The target was the NADAR domain-containing protein from Metakinetoplastina.

Target sequence: MSKGVVRFHDSREKPYGVFSPLSPHPVTIHHTQFPSLHHYFLTERFGGLPDAAPFQSAASVWELDRLVRVAEREGRQRGDWDRLKVDVMLLGNYMKFKQNENAREILMNTGTRLIVDHTEEDDFWGDAGDGTGHNLLGVILMAVRDRLHREASARARARA

Starting minibinder sequence: MSNEEFREIIERRSEAFSVKFEKLISEADDILLRIMKKNPDISSEEEIEIRSELLLEVISEMLDVLDFI

Computed backbone of the complex, before any changes:
Amino acid sequence: MSKGVVRFHDSREKPYGVFSPLSPHPVTIHHTQFPSLHHYFLTERFGGLPDAAPFQSAASVWELDRLVRVAEREGRQRGDWDRLKVDVMLLGNYMKFKQNENAREILMNTGTRLIVDHTEEDDFWGDAGDGTGHNLLGVILMAVRDRLHREASARARARA
Amino acid sequence: MSNEEFREIIERRSEAFSVKFEKLISEADDILLRIMKKNPDISSEEEIEIRSELLLEVISEMLDVLDFI
Repeated sequence: MSKGVVRFHDSREKPYGVFSPLSPHPVTIHHTQFPSLHHYFLTERFGGLPDAAPFQSAASVWELDRLVRVAEREGRQRGDWDRLKVDVMLLGNYMKFKQNENAREILMNTGTRLIVDHTEEDDFWGDAGDGTGHNLLGVILMAVRDRLHREASARARARA
Repeated sequence: MSNEEFREIIERRSEAFSVKFEKLISEADDILLRIMKKNPDISSEEEIEIRSELLLEVISEMLDVLDFI
């Protein structure tokens, strides 16, 4: 790992707030565009692309939160969601950074540094605040960064 | 392909990786515990770095098979 640790959490932070799933970077998954990765993530949690319309159309995080509460009450969470959620987050981040040049540049400029979702509120996606969490969102971002570097190198070789 | 077919691809992919992912998360936790027992002075920054590097191998493997999407 290079010097320093890249820490992020809130989408409003600069420059690394773009790493938050809540950042307003649109993402297209199989011909369906979402205002953010978070909209896509919730769509998969509650049915997948066939059921995208309510979450796709939400204008705010508040509206998304309300839709989630209704969907939970109605028992609409996919039964296998705990097994799906990491893969959904991985796919969403890959497409987000592949499709959004400004966010991609920020991610690529972290080089080989450790990326940490730094929050006391989450020990699965984040570090639990003290480094005891799994940091799976940070790990996903590093994997996407490395893949995009390999893709850029392959394109450069193909032109040579 | 249809939105329903895409949903089915995500389900099959998750089934193929779910057992391996769960096993590797547990193995990463066990490996880190052994490292910490042998190195009681390890910092919290070192702890998250080691955990993240162990998990990165699994996540990179999952990403490498994303080409069919």

All structures and binding effects described here were predicted by computation, and none were measured.

## Step 1: E47K

The replacement E47K, in the binder's second helix, was predicted to improve binding and became the current lead. The glutamate had only grazed target G131 and T132, whereas the lysine lay against G131. Binder S44 gained a hydrogen bond to the backbone of target D130, although binder E49 lost contact with target L114. A positive charge plausibly suited this loop, which carries the acidic D127 and D130.

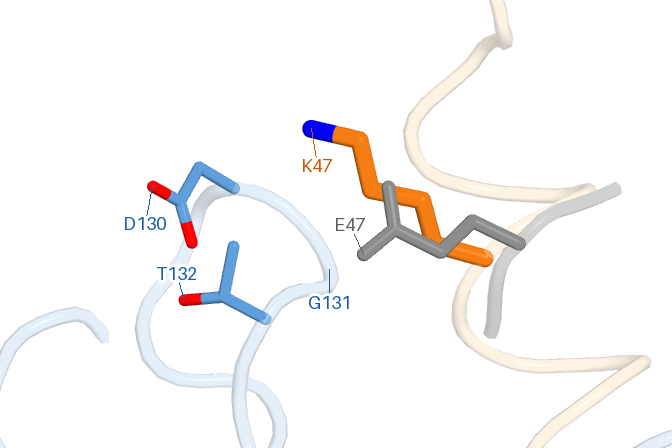
E47K is shown with target D130, G131 and T132, with the old side chain in gray, the new one in orange and target residues in blue. Here and below, any dashes link polar atoms that lie close in one sampled model; the discussion ignores those that don't recur across predictions.

## Step 2: L66F

L66F, in the binder's C-terminal tail, was predicted to be neutral. The leucine rested on target L91, and the larger ring also reached target D87 and L90. The extra coverage brought no evident advantage, so the current lead kept its leucine.

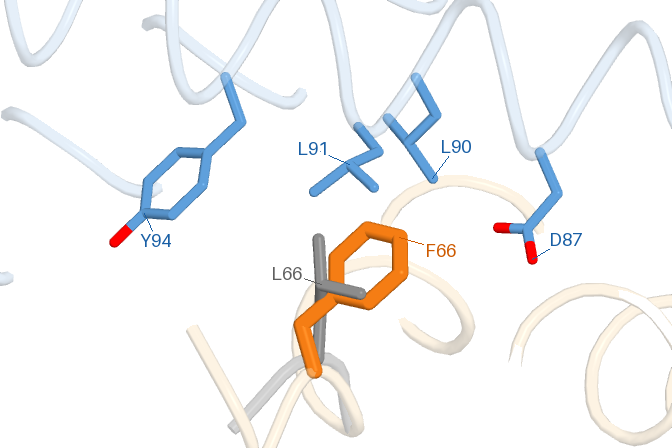
L66F is shown with target D87, L90, L91 and Y94.

## Step 3: I10M

No change in binding was predicted for I10M, in the first helix, and it was not retained. The flexible methionine settled against target L84, D87, V88 and L91, which isoleucine had only skimmed. Binder S44 meanwhile lost its packing against target D130. Closer contact again did not translate into a gain.

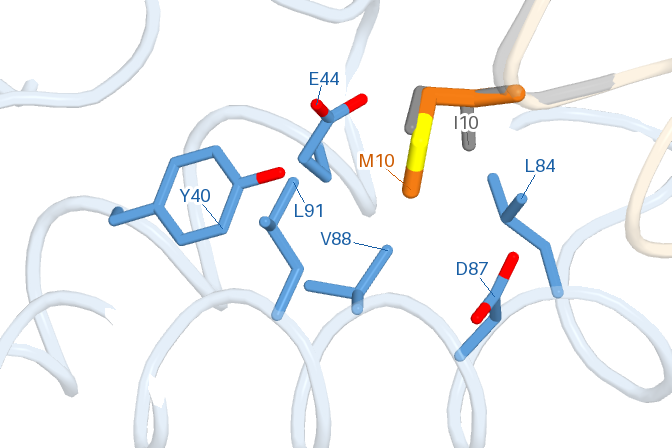
I10M is shown with target Y40, E44, L84, D87, V88 and L91.

## Step 4: E45D

Shortening a second-helix side chain with E45D was predicted to be neutral. The aspartate preserved the contact with target V5, reached target S2 and formed a salt bridge with target R7, while binder S44 packed less against target D130. Either acid appeared acceptable, and the glutamate stayed.

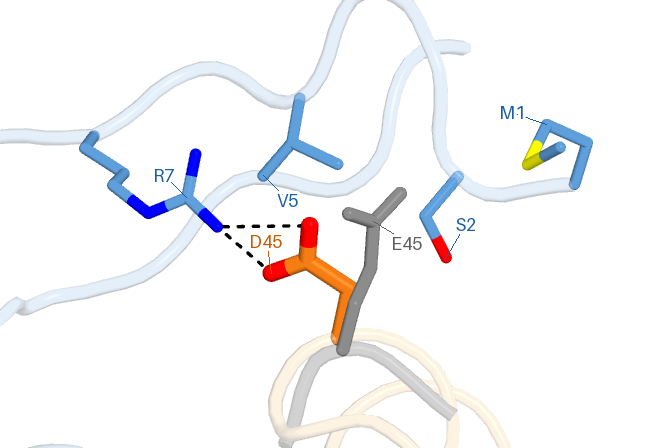
E45D is shown with target M1, S2, V5 and R7.

## Step 5: I10M/E11L/S52K/D64K

Together, I10M/E11L/S52K/D64K were predicted to leave binding about the same, and none was adopted. M10 made the contacts seen in step 3. L11 gave up a salt bridge to target R78 and lay against target D80, while K52 traded a hydrogen bond to target N135 for contact with target L114 and M142. K64 lost the salt bridge to target R150, but binder D67 gained one to target R147. These gains and losses may have offset each other.

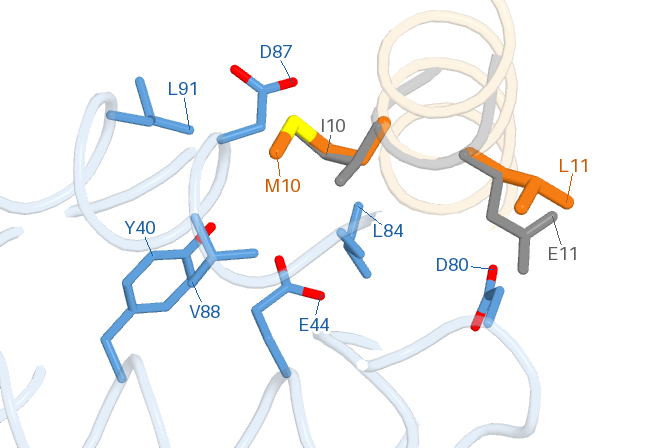
I10M and E11L are shown with target Y40, E44, D80, L84, D87, V88 and L91.

## Step 6: E4W/E11K/K47F/L63I

The combination E4W/E11K/K47F/L63I was predicted to impair binding and was discarded. W4 drew away from target P50, and K11 could not pair with the like-charged target R78. F47 shifted from target G131 to T132, and binder S44 lost its hydrogen bond to target D130. The branched I63 lost contact with target Y94 and A143, along with a backbone hydrogen bond to target R147. Removing the lysine from step 1 may have contributed, but no single cause was isolated.

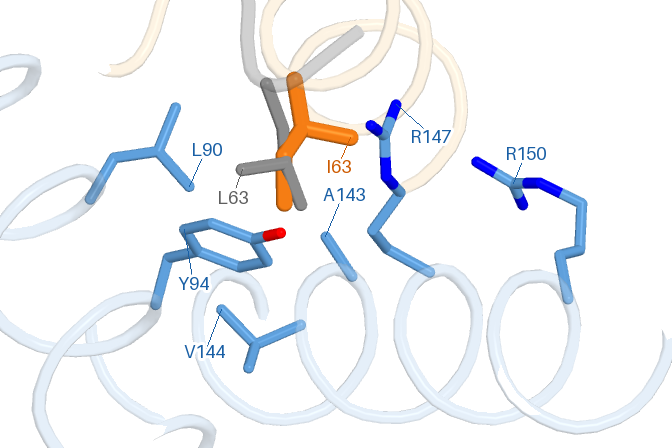
L63I is shown with target L90, Y94, A143, V144, R147 and R150.

## Step 7: E11L

On its own, E11L was predicted to be deleterious, so the current lead stood. This first-helix position exchanged its salt bridge to target R78 for nonpolar contact with target L84. Binder N3 and R7 also lost contact with target P50 and R78, respectively, although binder S14 gained a hydrogen bond to target D87. The same replacement had been tolerated in step 5, suggesting that its cost depended on the accompanying changes.

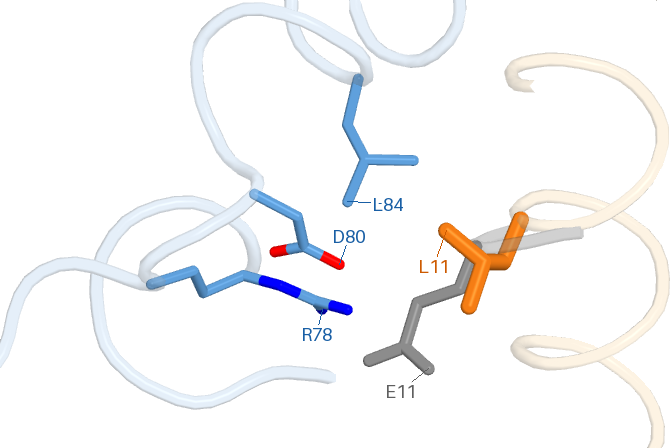
E11L is shown with target R78, D80 and L84.

## Step 8: E11Q

E11Q was predicted to be neutral and was not carried forward. Glutamine lost the salt bridge to target R78 but formed a hydrogen bond with target D80. The negative charge therefore seemed dispensable, and its removal alone could not account for step 7.

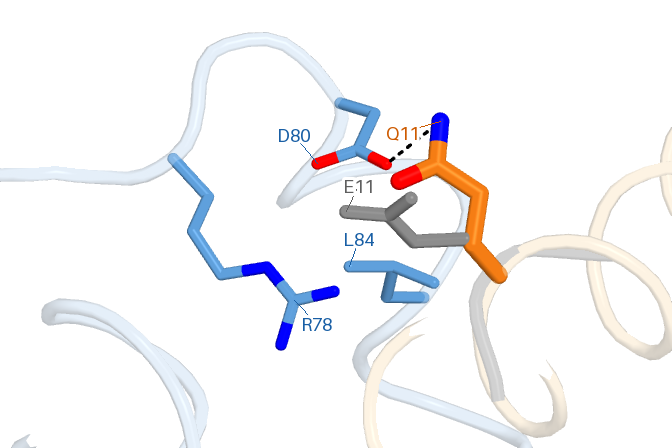
E11Q is shown with target R78, D80 and L84.

## Step 9: R13Q

Predicted binding was essentially unchanged by R13Q, in the first helix. Glutamine stayed against target D87, with a hydrogen bond in place of the salt bridge. Binder I59 and L66 gained contact with target L90, while binder K47 and R51 lost contact with target G131 and G133. An uncharged donor apparently sufficed, but the current lead kept arginine.

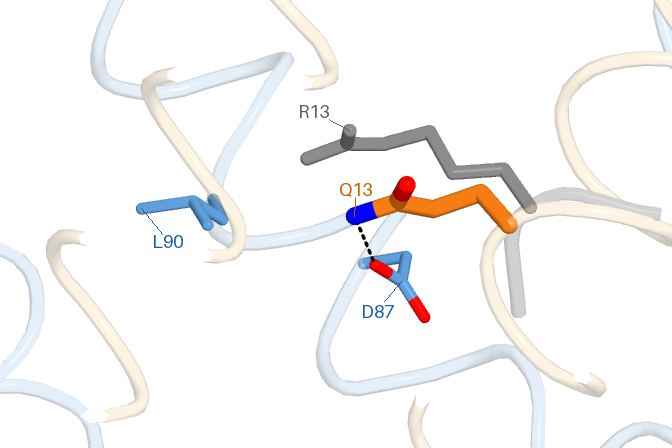
R13Q is shown with target D87 and L90.

## Step 10: R7K/S44D/R51K/L63A

R7K/S44D/R51K/L63A was predicted to be beneficial, and all four replacements entered the current lead. K7 preserved the hydrogen bond to the backbone of target G47. D44 stayed against target D130 without serine's hydrogen bond, and K51 kept its bond to the backbone of target T132 but lost those to G133 and H134. The small A63 gave up packing against target Y94, A143 and V144, yet retained contact with target L90 and its backbone hydrogen bond to target R147.

Elsewhere, binder I10 took up the contact with target L91 that binder F6 lost, binder I59 reached target L136, and binder D67 formed a salt bridge with target R147. Because the replaced residues mostly lost contacts, the benefit may have come from the binder seating differently. It could not be assigned to any one replacement.

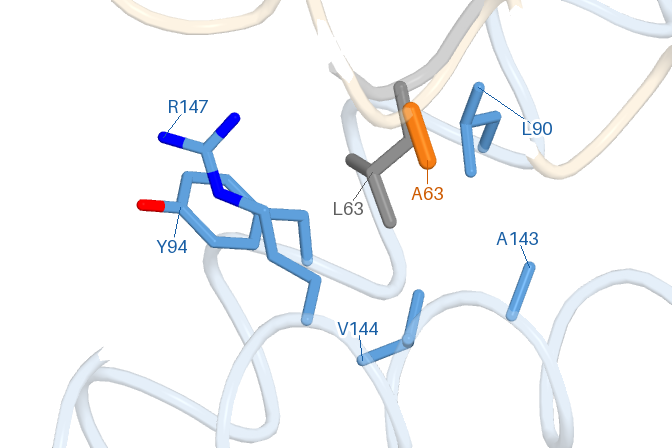
L63A is shown with target L90, Y94, A143, V144 and R147.

## Step 11: E11I

A neutral effect was predicted for E11I, which was not kept. Isoleucine only brushed target R78, D80 and L84, removing both the attraction to R78 and a possible repulsion from D80. These effects may have cancelled, though the contacts did not explain why leucine had fared worse in the earlier lead.

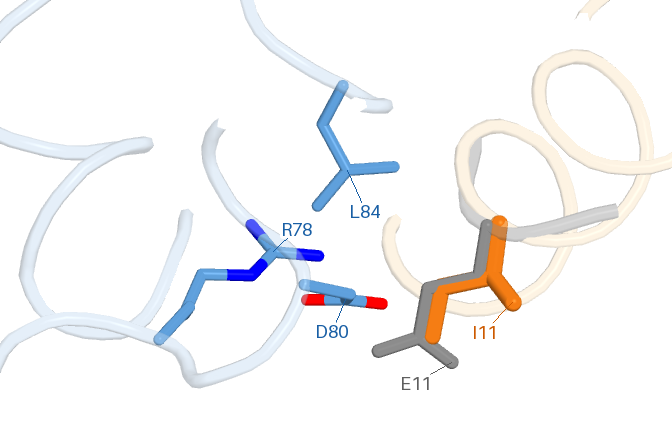
E11I is shown with target R78, D80 and L84.

## Step 12: E4R/E22D/D44P/M62K

E4R/E22D/D44P/M62K was predicted to impair binding and was set aside. Binder positions 4 and 22 had little target contact before or after. P44 remained against target D130, but binder K47 lost its hydrogen bond to that residue's backbone. K62 formed a salt bridge with target D87 while losing methionine's contact with target L90, and binder I69 left target Y94. Placing a charge beside this hydrophobic surface may have been costly, although it was not tested separately.

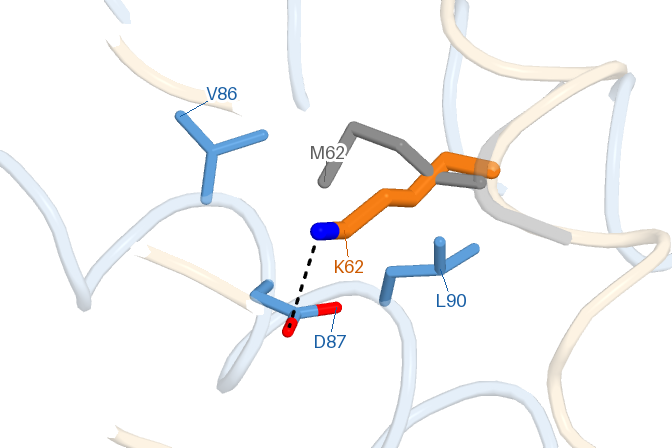
M62K is shown with target V86, D87 and L90.

## Step 13: I25Q

I25Q, in the first helix, was predicted to be neutral, and isoleucine was retained. Both side chains lay against target H134, suggesting that this contact did not require a hydrophobic residue.

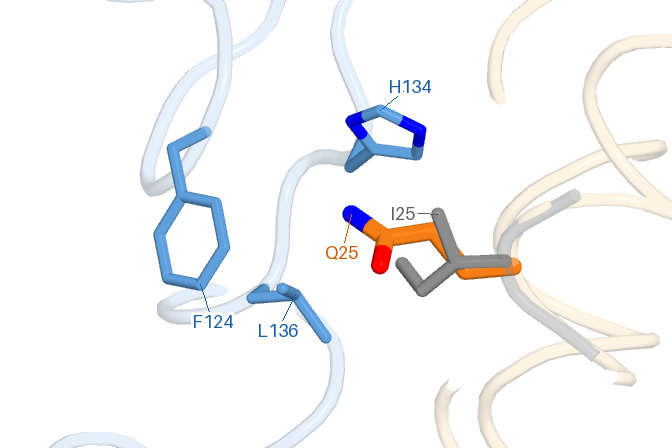
I25Q is shown with target F124, H134 and L136.

## Step 14: L56S

Little change in binding was predicted for L56S, in the second helix. Leucine had covered target V139, M142 and A143, whereas serine only grazed V139, and binder L55 also lost contact with V139. The contacts did not explain why this loss was tolerated. The current lead was unchanged.

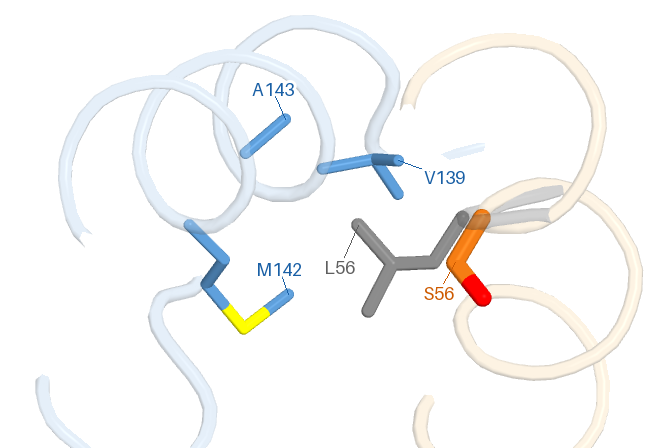
L56S is shown with target V139, M142 and A143.

## Step 15: N3D/S14G/I48Y/I69L

N3D/S14G/I48Y/I69L was predicted to be strongly deleterious and was rejected. D3 moved from target P50 toward H30 and brought a negative charge near target E44. G14 lost contact with target L84, and glycine also tends to destabilize helices. Y48 formed a hydrogen bond with target D127 but left target L114 and N135, while L69 lost target M95. Binder F6 also separated from target I29 and L49, and binder K7 lost its bond to target G47. The disruption around the binder's N-terminus may have mattered, but the individual effects were unresolved.

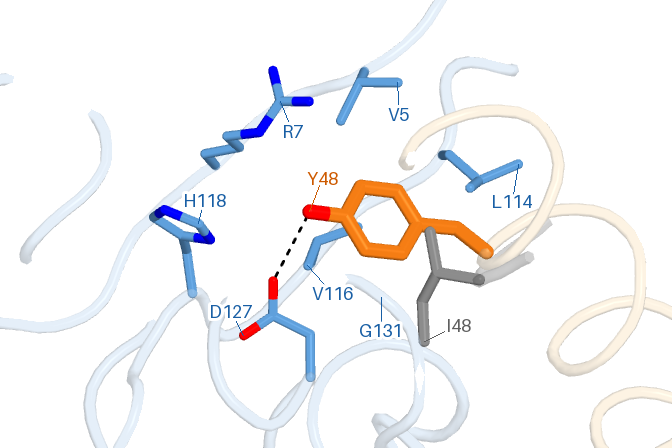
I48Y is shown with target V5, R7, L114, V116, H118, D127 and G131.

## Step 16: S52T

S52T, in the second helix, was predicted to be neutral and was not adopted. Threonine exchanged serine's hydrogen bond to target N135 for contact with target L114 and M142, much as lysine had in step 5. Polar bonding and nonpolar packing seemed roughly interchangeable here.

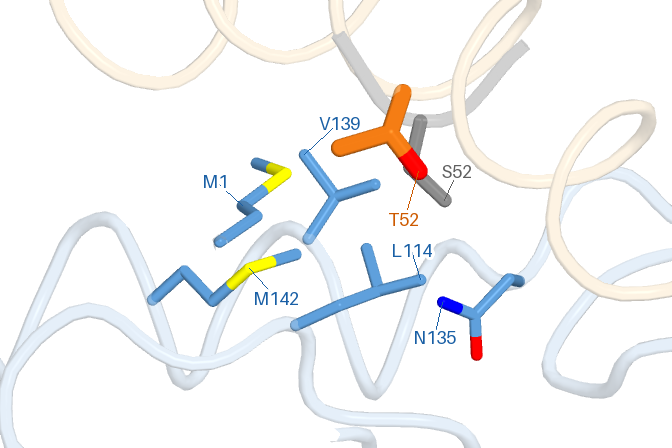
S52T is shown with target M1, L114, N135, V139 and M142.

## Step 17: N3G/F6L/I25M/I69F

Weaker binding was predicted for N3G/F6L/I25M/I69F, which did not displace the current lead. G3 retained little contact with target L49 and P50, the smaller L6 no longer reached target I29, and binder M1 lost its backbone hydrogen bond to target H30. M25 added contact with target F124 and L136, but F69 lost target Y94 and M95. As in step 15, packing loosened at both ends of the binder, a plausible but unisolated cause.

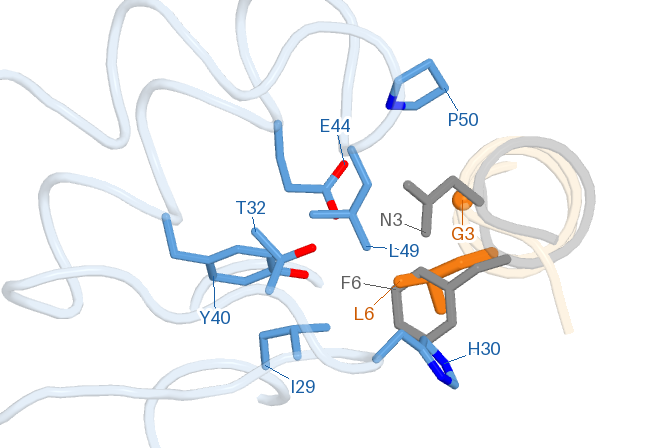
F6L and N3G are shown with target I29, H30, T32, Y40, E44, L49 and P50.

## Final design

The best design came from step 10 and carried R7K/S44D/E47K/R51K/L63A. It was predicted to bind better than the starting design, with a confidently modelled interface.

Final sequence: MSNEEFKEIIERRSEAFSVKFEKLISEADDILLRIMKKNPDISDEEKIEIKSELLLEVISEMADVLDFI

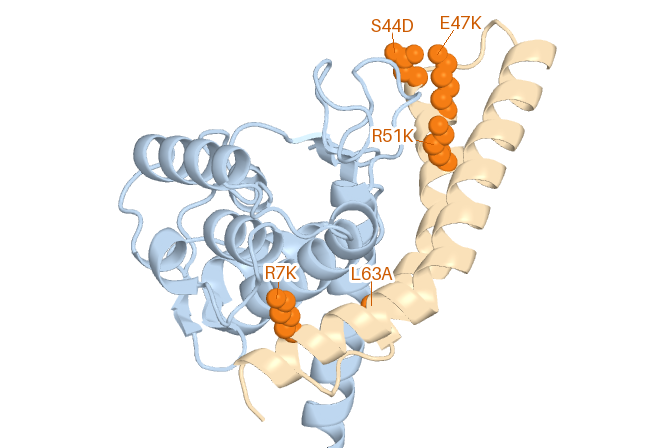
The final complex is shown with the target in pale blue, the binder in pale orange and the side chains that differ from the start as orange spheres.

## What the predictions favored

The predictions favored a binder with a nonpolar face along two target helices. Binder I10, M62, A63, L66, F68 and I69 covered the patch formed by target L90, L91, Y94 and M95, while binder F21, L55 and I59 met the patch around target L136 and V139. Binder N3 and F6 engaged the surface comprising target I29, H30, L49 and P50, and binder I48 lay against target L114, V116 and N135.

Near the target's acidic D127–D130 stretch, lysine was favored over glutamate at binder position 47, the only replacement predicted to help on its own. K7, D44, K51 and A63 were supported only as a set. Binder R13, D64 and D67 complemented the charges of target D87, R150 and R147, although glutamine served as well at position 13. Binder positions 11, 25, 45, 52 and 56 accepted some variation, and extra contact at positions 10 and 66 brought no predicted gain.

The predictions argued against E11L alone and, less specifically, against combinations that removed K47, put a charge at position 62, or loosened the packing of N3, F6 and I69. The largest predicted loss came from a combination that included an acid at binder position 3, a glycine within the first helix and a bulky ring at position 48.